Binder edits against the Rothia terrae DUF393 domain-containing protein

The surface covered on this target ran from its N-terminal loop, across strand residues, to a short helical stretch, mixing hydrophobic patches with exposed charges. A 92-residue minibinder started out lying against it with helices 1 and 3.

Target sequence: MKPAFTGALLYDPDCGFCQKCASFAQRHFDLIAEIAPAYPDDLVAYRIDRGRFARAIPYVTEERQLAYGALAIGLALKTSHRRLIRGLGAVLISTPVRPIAERVYDWVSRNRYRMPGASDSCAL

Starting binder: PHLPADPSFEEIMKANRELLRRMVVIMFAVDEGEVKREDAAELLRFARELIAHMEAFAKRTKDEFYRRRVRKSIARARRFEEYFEELDALLA

Predicted starting complex, target first:
Amino acid sequence: MKPAFTGALLYDPDCGFCQKCASFAQRHFDLIAEIAPAYPDDLVAYRIDRGRFARAIPYVTEERQLAYGALAIGLALKTSHRRLIRGLGAVLISTPVRPIAERVYDWVSRNRYRMPGASDSCAL
Amino acid sequence: PHLPADPSFEEIMKANRELLRRMVVIMFAVDEGEVKREDAAELLRFARELIAHMEAFAKRTKDEFYRRRVRKSIARARRFEEYFEELDALLA
Repeated sequence: MKPAFTGALLYDPDCGFCQKCASFAQRHFDLIAEIAPAYPDDLVAYRIDRGRFARAIPYVTEERQLAYGALAIGLALKTSHRRLIRGLGAVLISTPVRPIAERVYDWVSRNRYRMPGASDSCAL
Repeated sequence: PHLPADPSFEEIMKANRELLRRMVVIMFAVDEGEVKREDAAELLRFARELIAHMEAFAKRTKDEFYRRRVRKSIARARRFEEYFEELDALLA
């Protein structure tokens, strides 16, 4: 069977910050890859580590391999119709930049529930 | 999908996000060999009903931005429909 999409960046719909980031990406990055909601509990039976998903956004490749965090974001950006966004993705996952990008990502991820929009999720 | 007769743009987009969520789950289930035929048939029905609602919305809306967004969603939903048809046939 042919895969239904080139790749998918998965976000937790119960995370308000994650939803805002997903909406921003959908409006501005013009990605071929899908930005899809995924509840960690729905996928834990299928090889997705719930703990890893909670700490870092996953990207599912066309070959159904998993990437996380800054790597996941860079791979998704490389599917953009826009050359600038593709270039940004390539730089993000490059060998000299990636360790720095992973650290920045980790900081954002640890603080995502304190970002604008997160209070809607916490209030629920 | 649980949609009223004339769903709003937001209701349509919410249903599209649900279709995407189900697509991701089913693709992983296929990799593990855990897909049942009734699941494929249900997804196919869901996609077809959503496409019908989206096509009707695209005809009635006055907002060109909404129409463009919905047409992109229709194209995606038709690709998912094709996938579900193949899956249903394989599980027959």

All structures and binding effects here were computed, and confirming them would take experiments. Each mutant was compared with the working design, meaning the best one up to that point. Edited positions always belong to the binder.

Mutant 1. Y83M replaced a helix 3 tyrosine that rested against target M1 and A4. With it in place, the binder was predicted to bind far worse than the starting design. No reliable pose emerged, so perhaps a flexible methionine could not support the target's N-terminal loop as a broad ring did.

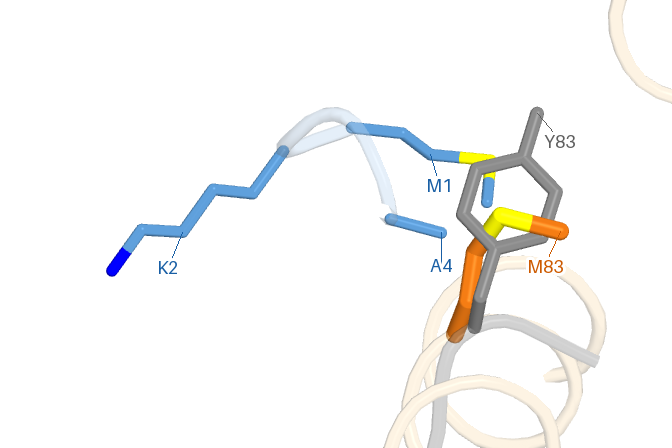
Y83M overlaid on the earlier pose near target M1, K2 and A4, with the old side chain gray, the new one orange and target residues blue. Each close-up shows one of several predicted models, with close polar atoms joined by dashes; the description keeps to bonds found in a majority of the models.

Mutant 2. R21F removed a helix 1 arginine that lay against target P37 and Y39 and formed a salt bridge with D42. The modelled result was a large loss of binding. The binder's placement became uncertain, plausibly because phenylalanine offered no charge to pair with D42.

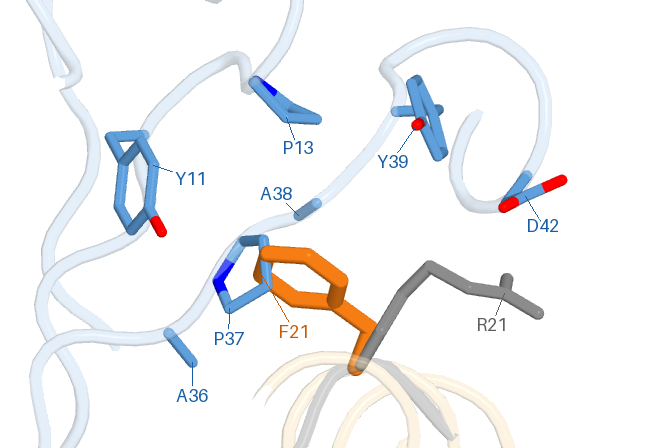
R21F overlaid on the earlier pose, with target residues including P37, Y39 and D42.

Mutant 3. D31Q neutralized a helix 1 aspartate that was salt-bridged to target R64. Predicted affinity stayed about level, and the edit was not kept. Glutamine still touched R64 without the bridge, suggesting that this charge pair was dispensable, though a new hydrogen bond from binder R17 to the target's L124 backbone may have compensated.

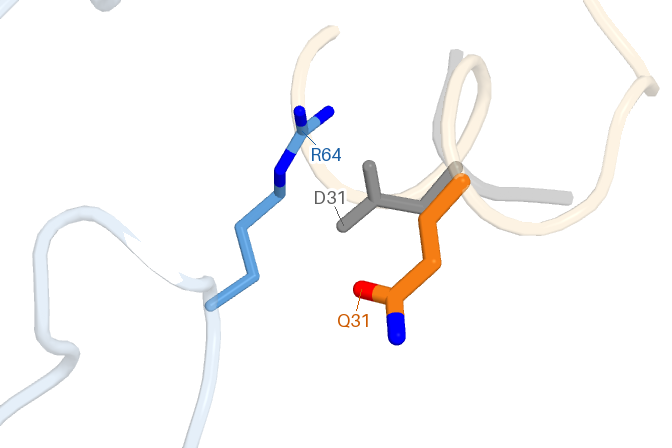
D31Q beside target R64.

Mutant 4. R79Q changed one of two helix 3 arginines paired with target E34. The computed hold on the target was looser. Glutamine only grazed target P3, the binder shifted, and its M23 left target A4 and F5. The lost salt bridge had probably helped position the binder.

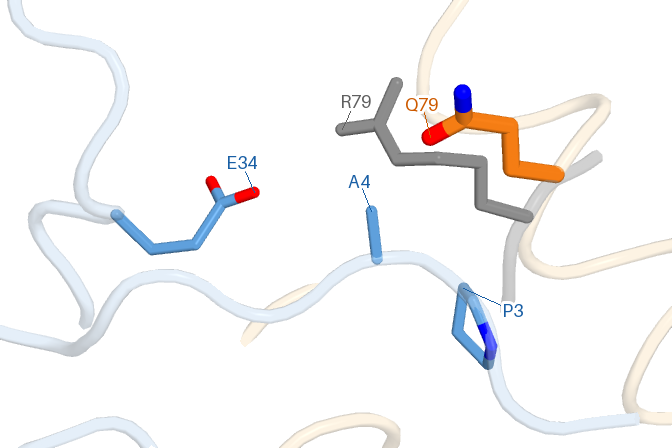
R79Q with target P3, A4 and E34.

Mutant 5. L90E put a charge near the end of helix 3, where leucine had touched target M1. In the prediction, this binder roughly matched the working design, which stayed as it was. Glutamate made little contact with M1 and the pose moved, so this peripheral leucine seemed to contribute little.

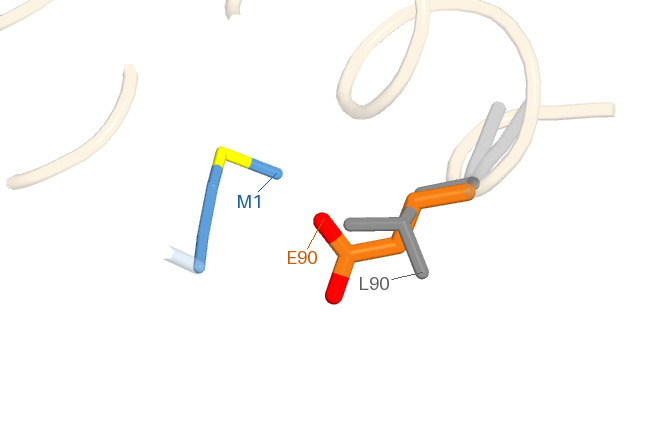
L90E near target M1, with the old binder overlaid on the new pose.

Mutant 6. A29S added a hydroxyl to a helix 1 alanine that sat against target Y46. A loss of binding was predicted. Serine had no lasting target contact, and the pose shifted. Alanine may have suited both the aromatic neighbor and its own helix better.

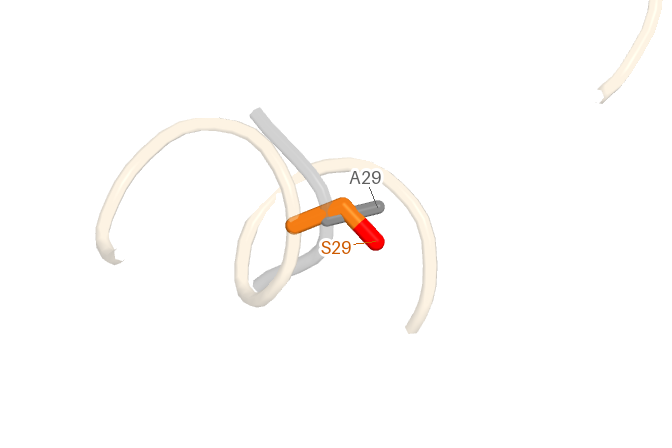
A29S with the old binder overlaid on the new pose and no target residue close enough to draw.

Mutant 7. A52P changed a helix 2 alanine that had no persistent target contact. Computed affinity improved, and this became the working design. Proline made no such contact either, but the binder resettled: its L20 moved from target A36 to F5, and its R21 from P37 and Y39 toward D41 and A45. Proline often bends helices, so the effect may have been indirect. Similar shifts brought no gain in mutants 5 and 6, however, leaving the improvement unexplained.

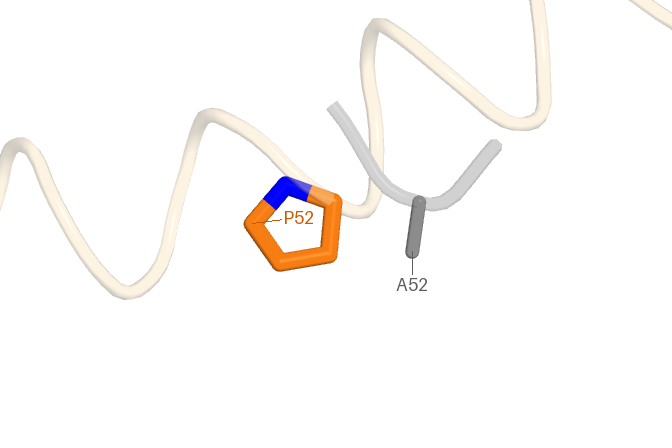
A52P, with no target residue close enough to draw.

Mutant 8. R21E reversed the charge of the arginine that now touched target D41 and A45 while still bridging to D42. The binder was expected to fall far short of the working design. No dependable pose was found. Repulsion from the two aspartates was likely, and together with R21F this pointed to a need for positive charge.

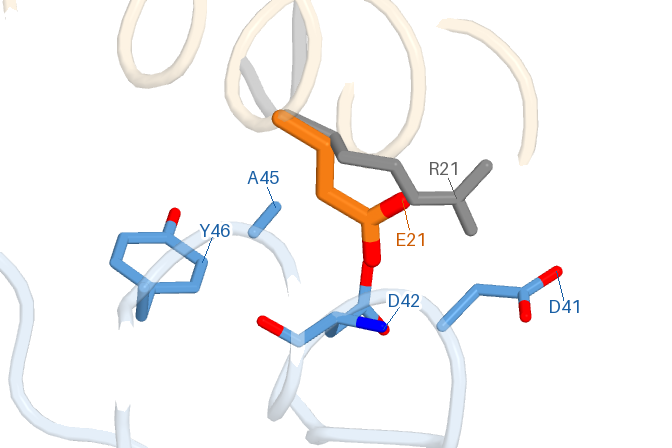
R21E overlaid on the earlier pose near target D41, D42, A45 and Y46.

Mutant 9. K72E replaced a helix 3 lysine that, in the working design, hydrogen-bonded to the backbone of target L31 and A33. The modelled outcome was much weaker binding. Glutamate merely brushed target H81 in a shifted pose. Backbone carbonyls need a hydrogen-bond donor, and a carboxylate presumably could not serve.

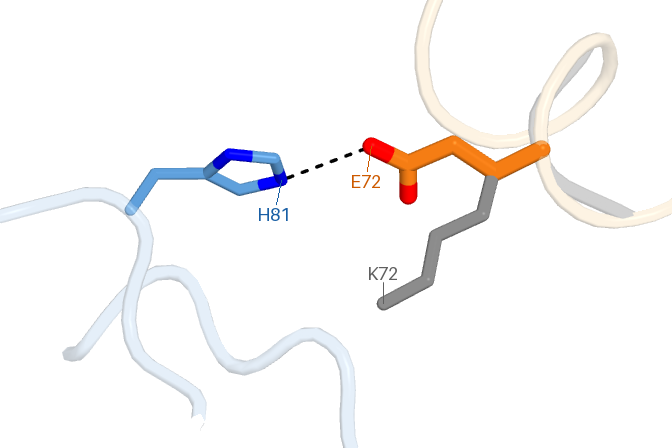
K72E near target H81, with the old binder overlaid on the new pose.

Mutant 10. Y83I swapped the tyrosine on target M1 and A4 for a branched aliphatic residue. Predicted affinity declined sharply. Isoleucine still touched both, although binder F80 moved from target A4 to F5 and binder R21 left D41 and A45. Taken with Y83M, this suggested that hydrophobicity alone could not replace tyrosine's shape or hydroxyl.

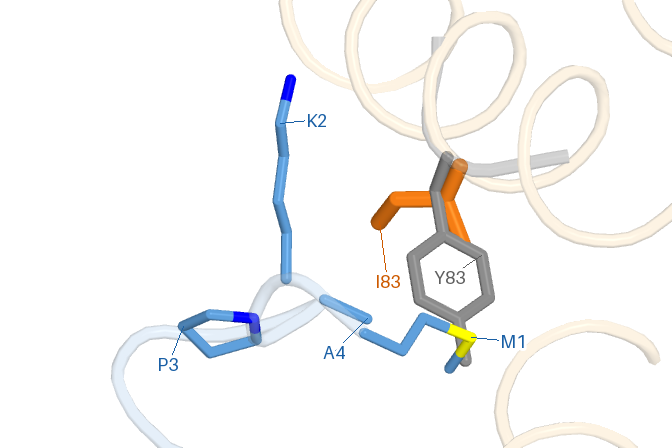
Y83I by target M1, K2, P3 and A4, with the old binder overlaid on the new pose.

Mutant 11. D31H altered the aspartate bridging to target R64. The computed grip loosened. Histidine touched R64 without a salt bridge, and the pose shifted. Since glutamine had been tolerated earlier, the ring's bulk or shape was a likelier cause than charge loss alone.

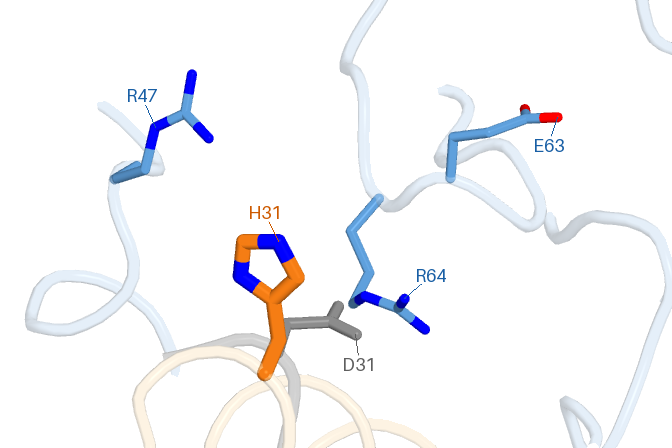
D31H near target R47, E63 and R64, with the old binder overlaid on the new pose.

Mutant 12. F84L shrank a helix 3 residue with no regular target contact. With this edit, the binder was predicted to outbind the working design, so it was carried forward alongside A52P. Leucine also stayed off the target, and the contacts offered no explanation. Better packing within the binder was one possibility.

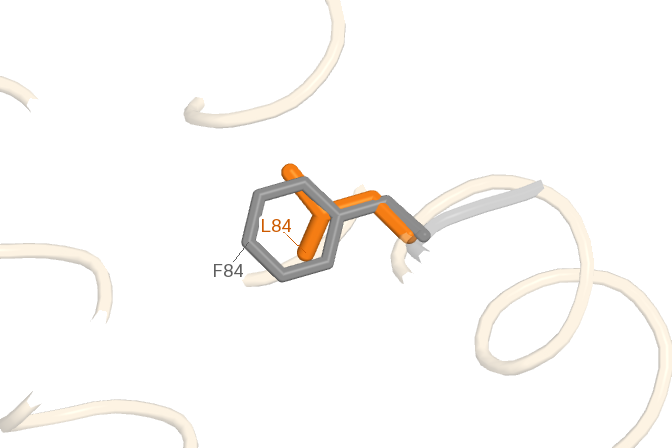
F84L, with no target residue near enough to show.

Mutant 13. R69L replaced a helix 3 arginine that touched and hydrogen-bonded to target Q26. The modelled result was essentially no change in binding, and arginine was retained. Leucine kept the contact without the hydrogen bond, implying that the bond added little.

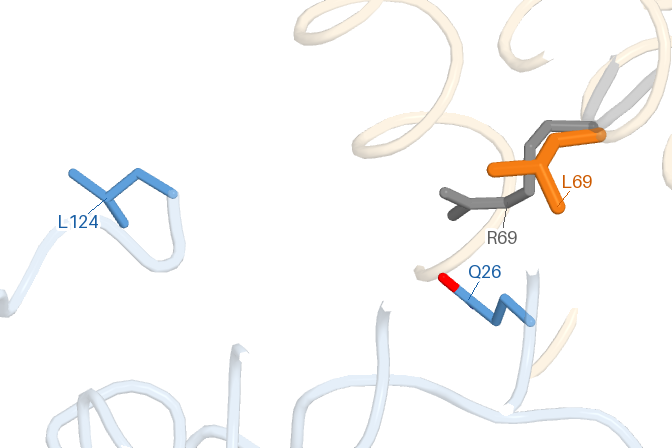
R69L with target Q26 and L124.

Mutant 14. F65Y added a hydroxyl to the helix 3 ring lying on target Q26 and R27. Expected affinity hardly differed, so the working design stood. Tyrosine touched the same pair, and its hydroxyl apparently brought nothing extra.

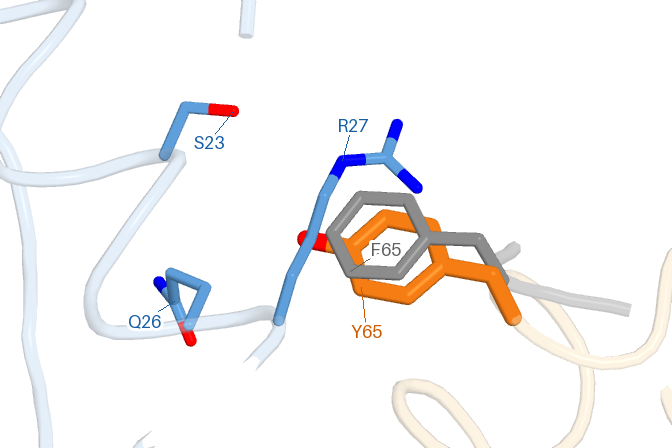
F65Y with target S23, Q26 and R27.

Mutant 15. F80M removed the helix 3 ring resting on target A4. The predicted hold was weaker. Methionine scarcely reached target F5, and the binder shifted, drawing its R21 back toward target P37 and Y39. The rigid ring had probably helped seat helix 3 on the N-terminal loop.

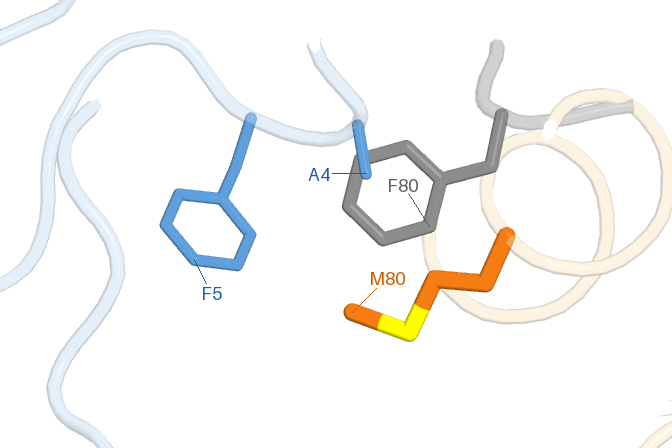
F80M with target A4 and F5.

Mutant 16. K72L put a nonpolar residue in place of the lysine bonded to the target's L31 and A33 backbone. The binder was computed to underperform the working design. Leucine found no stable target contact. Both replacements for K72 lacked a side-chain donor, and glutamate's negative charge may explain why it cost more.

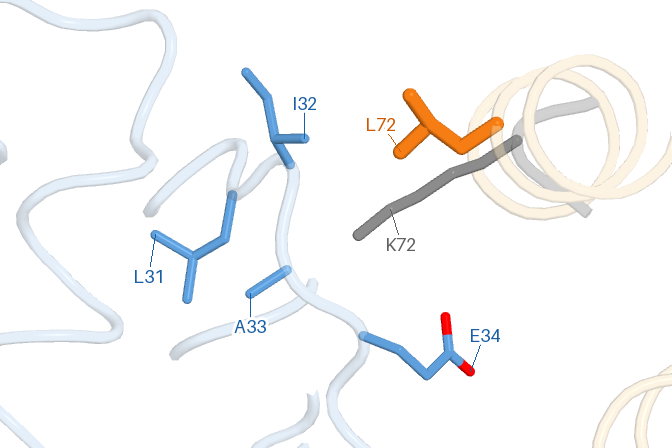
K72L with target L31, I32, A33 and E34.

Mutant 17. M27E introduced an acid in helix 1 where methionine had leaned on target F5 and R64. The predicted result was improved binding, and the edit was kept. Glutamate preserved both contacts, added P3, hydrogen-bonded to the backbone of A4 and F5, and formed a salt bridge with R64. The site apparently suited a carboxylate that could accept bonds from backbone amides while pairing with the arginine.

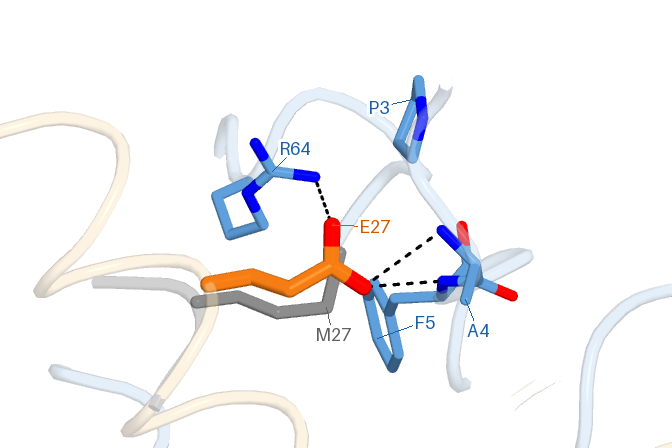
M27E with target P3, A4, F5 and R64.

The best design overall carried M27E+F84L+A52P. It was predicted to bind far better than the start, with a confidently modelled interface.

Final binder: PHLPADPSFEEIMKANRELLRRMVVIEFAVDEGEVKREDAAELLRFARELIPHMEAFAKRTKDEFYRRRVRKSIARARRFEEYLEELDALLA

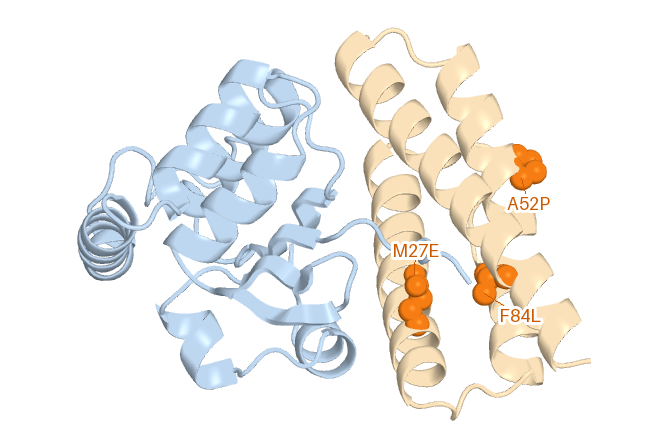
The final complex, with the target pale blue, the binder pale orange and side chains that differ from the start as orange spheres.

For this target, the predictions favored aromatic binder residues at 80 and 83 against the N-terminal loop, and glutamate at 27 between that loop's backbone and target R64. They also favored arginine at 21 facing target D41 and D42, and lysine at 72 donating to the backbone of target L31 and A33. In the starting design, arginine at 79 and alanine at 29 beat their neutral polar replacements. Binder L20, V24 and F28 covered target F5 and Y46 in the final model, but were never edited.

Binder positions 65, 69 and 90 tolerated the edits tried, while 31 accepted glutamine but not histidine. Proline at 52 and leucine at 84 were favored without directly engaging the target. The predictions argued most strongly against losing the positive charge at 21, placing an acid at 72, or trading the tyrosine at 83 for an aliphatic side chain.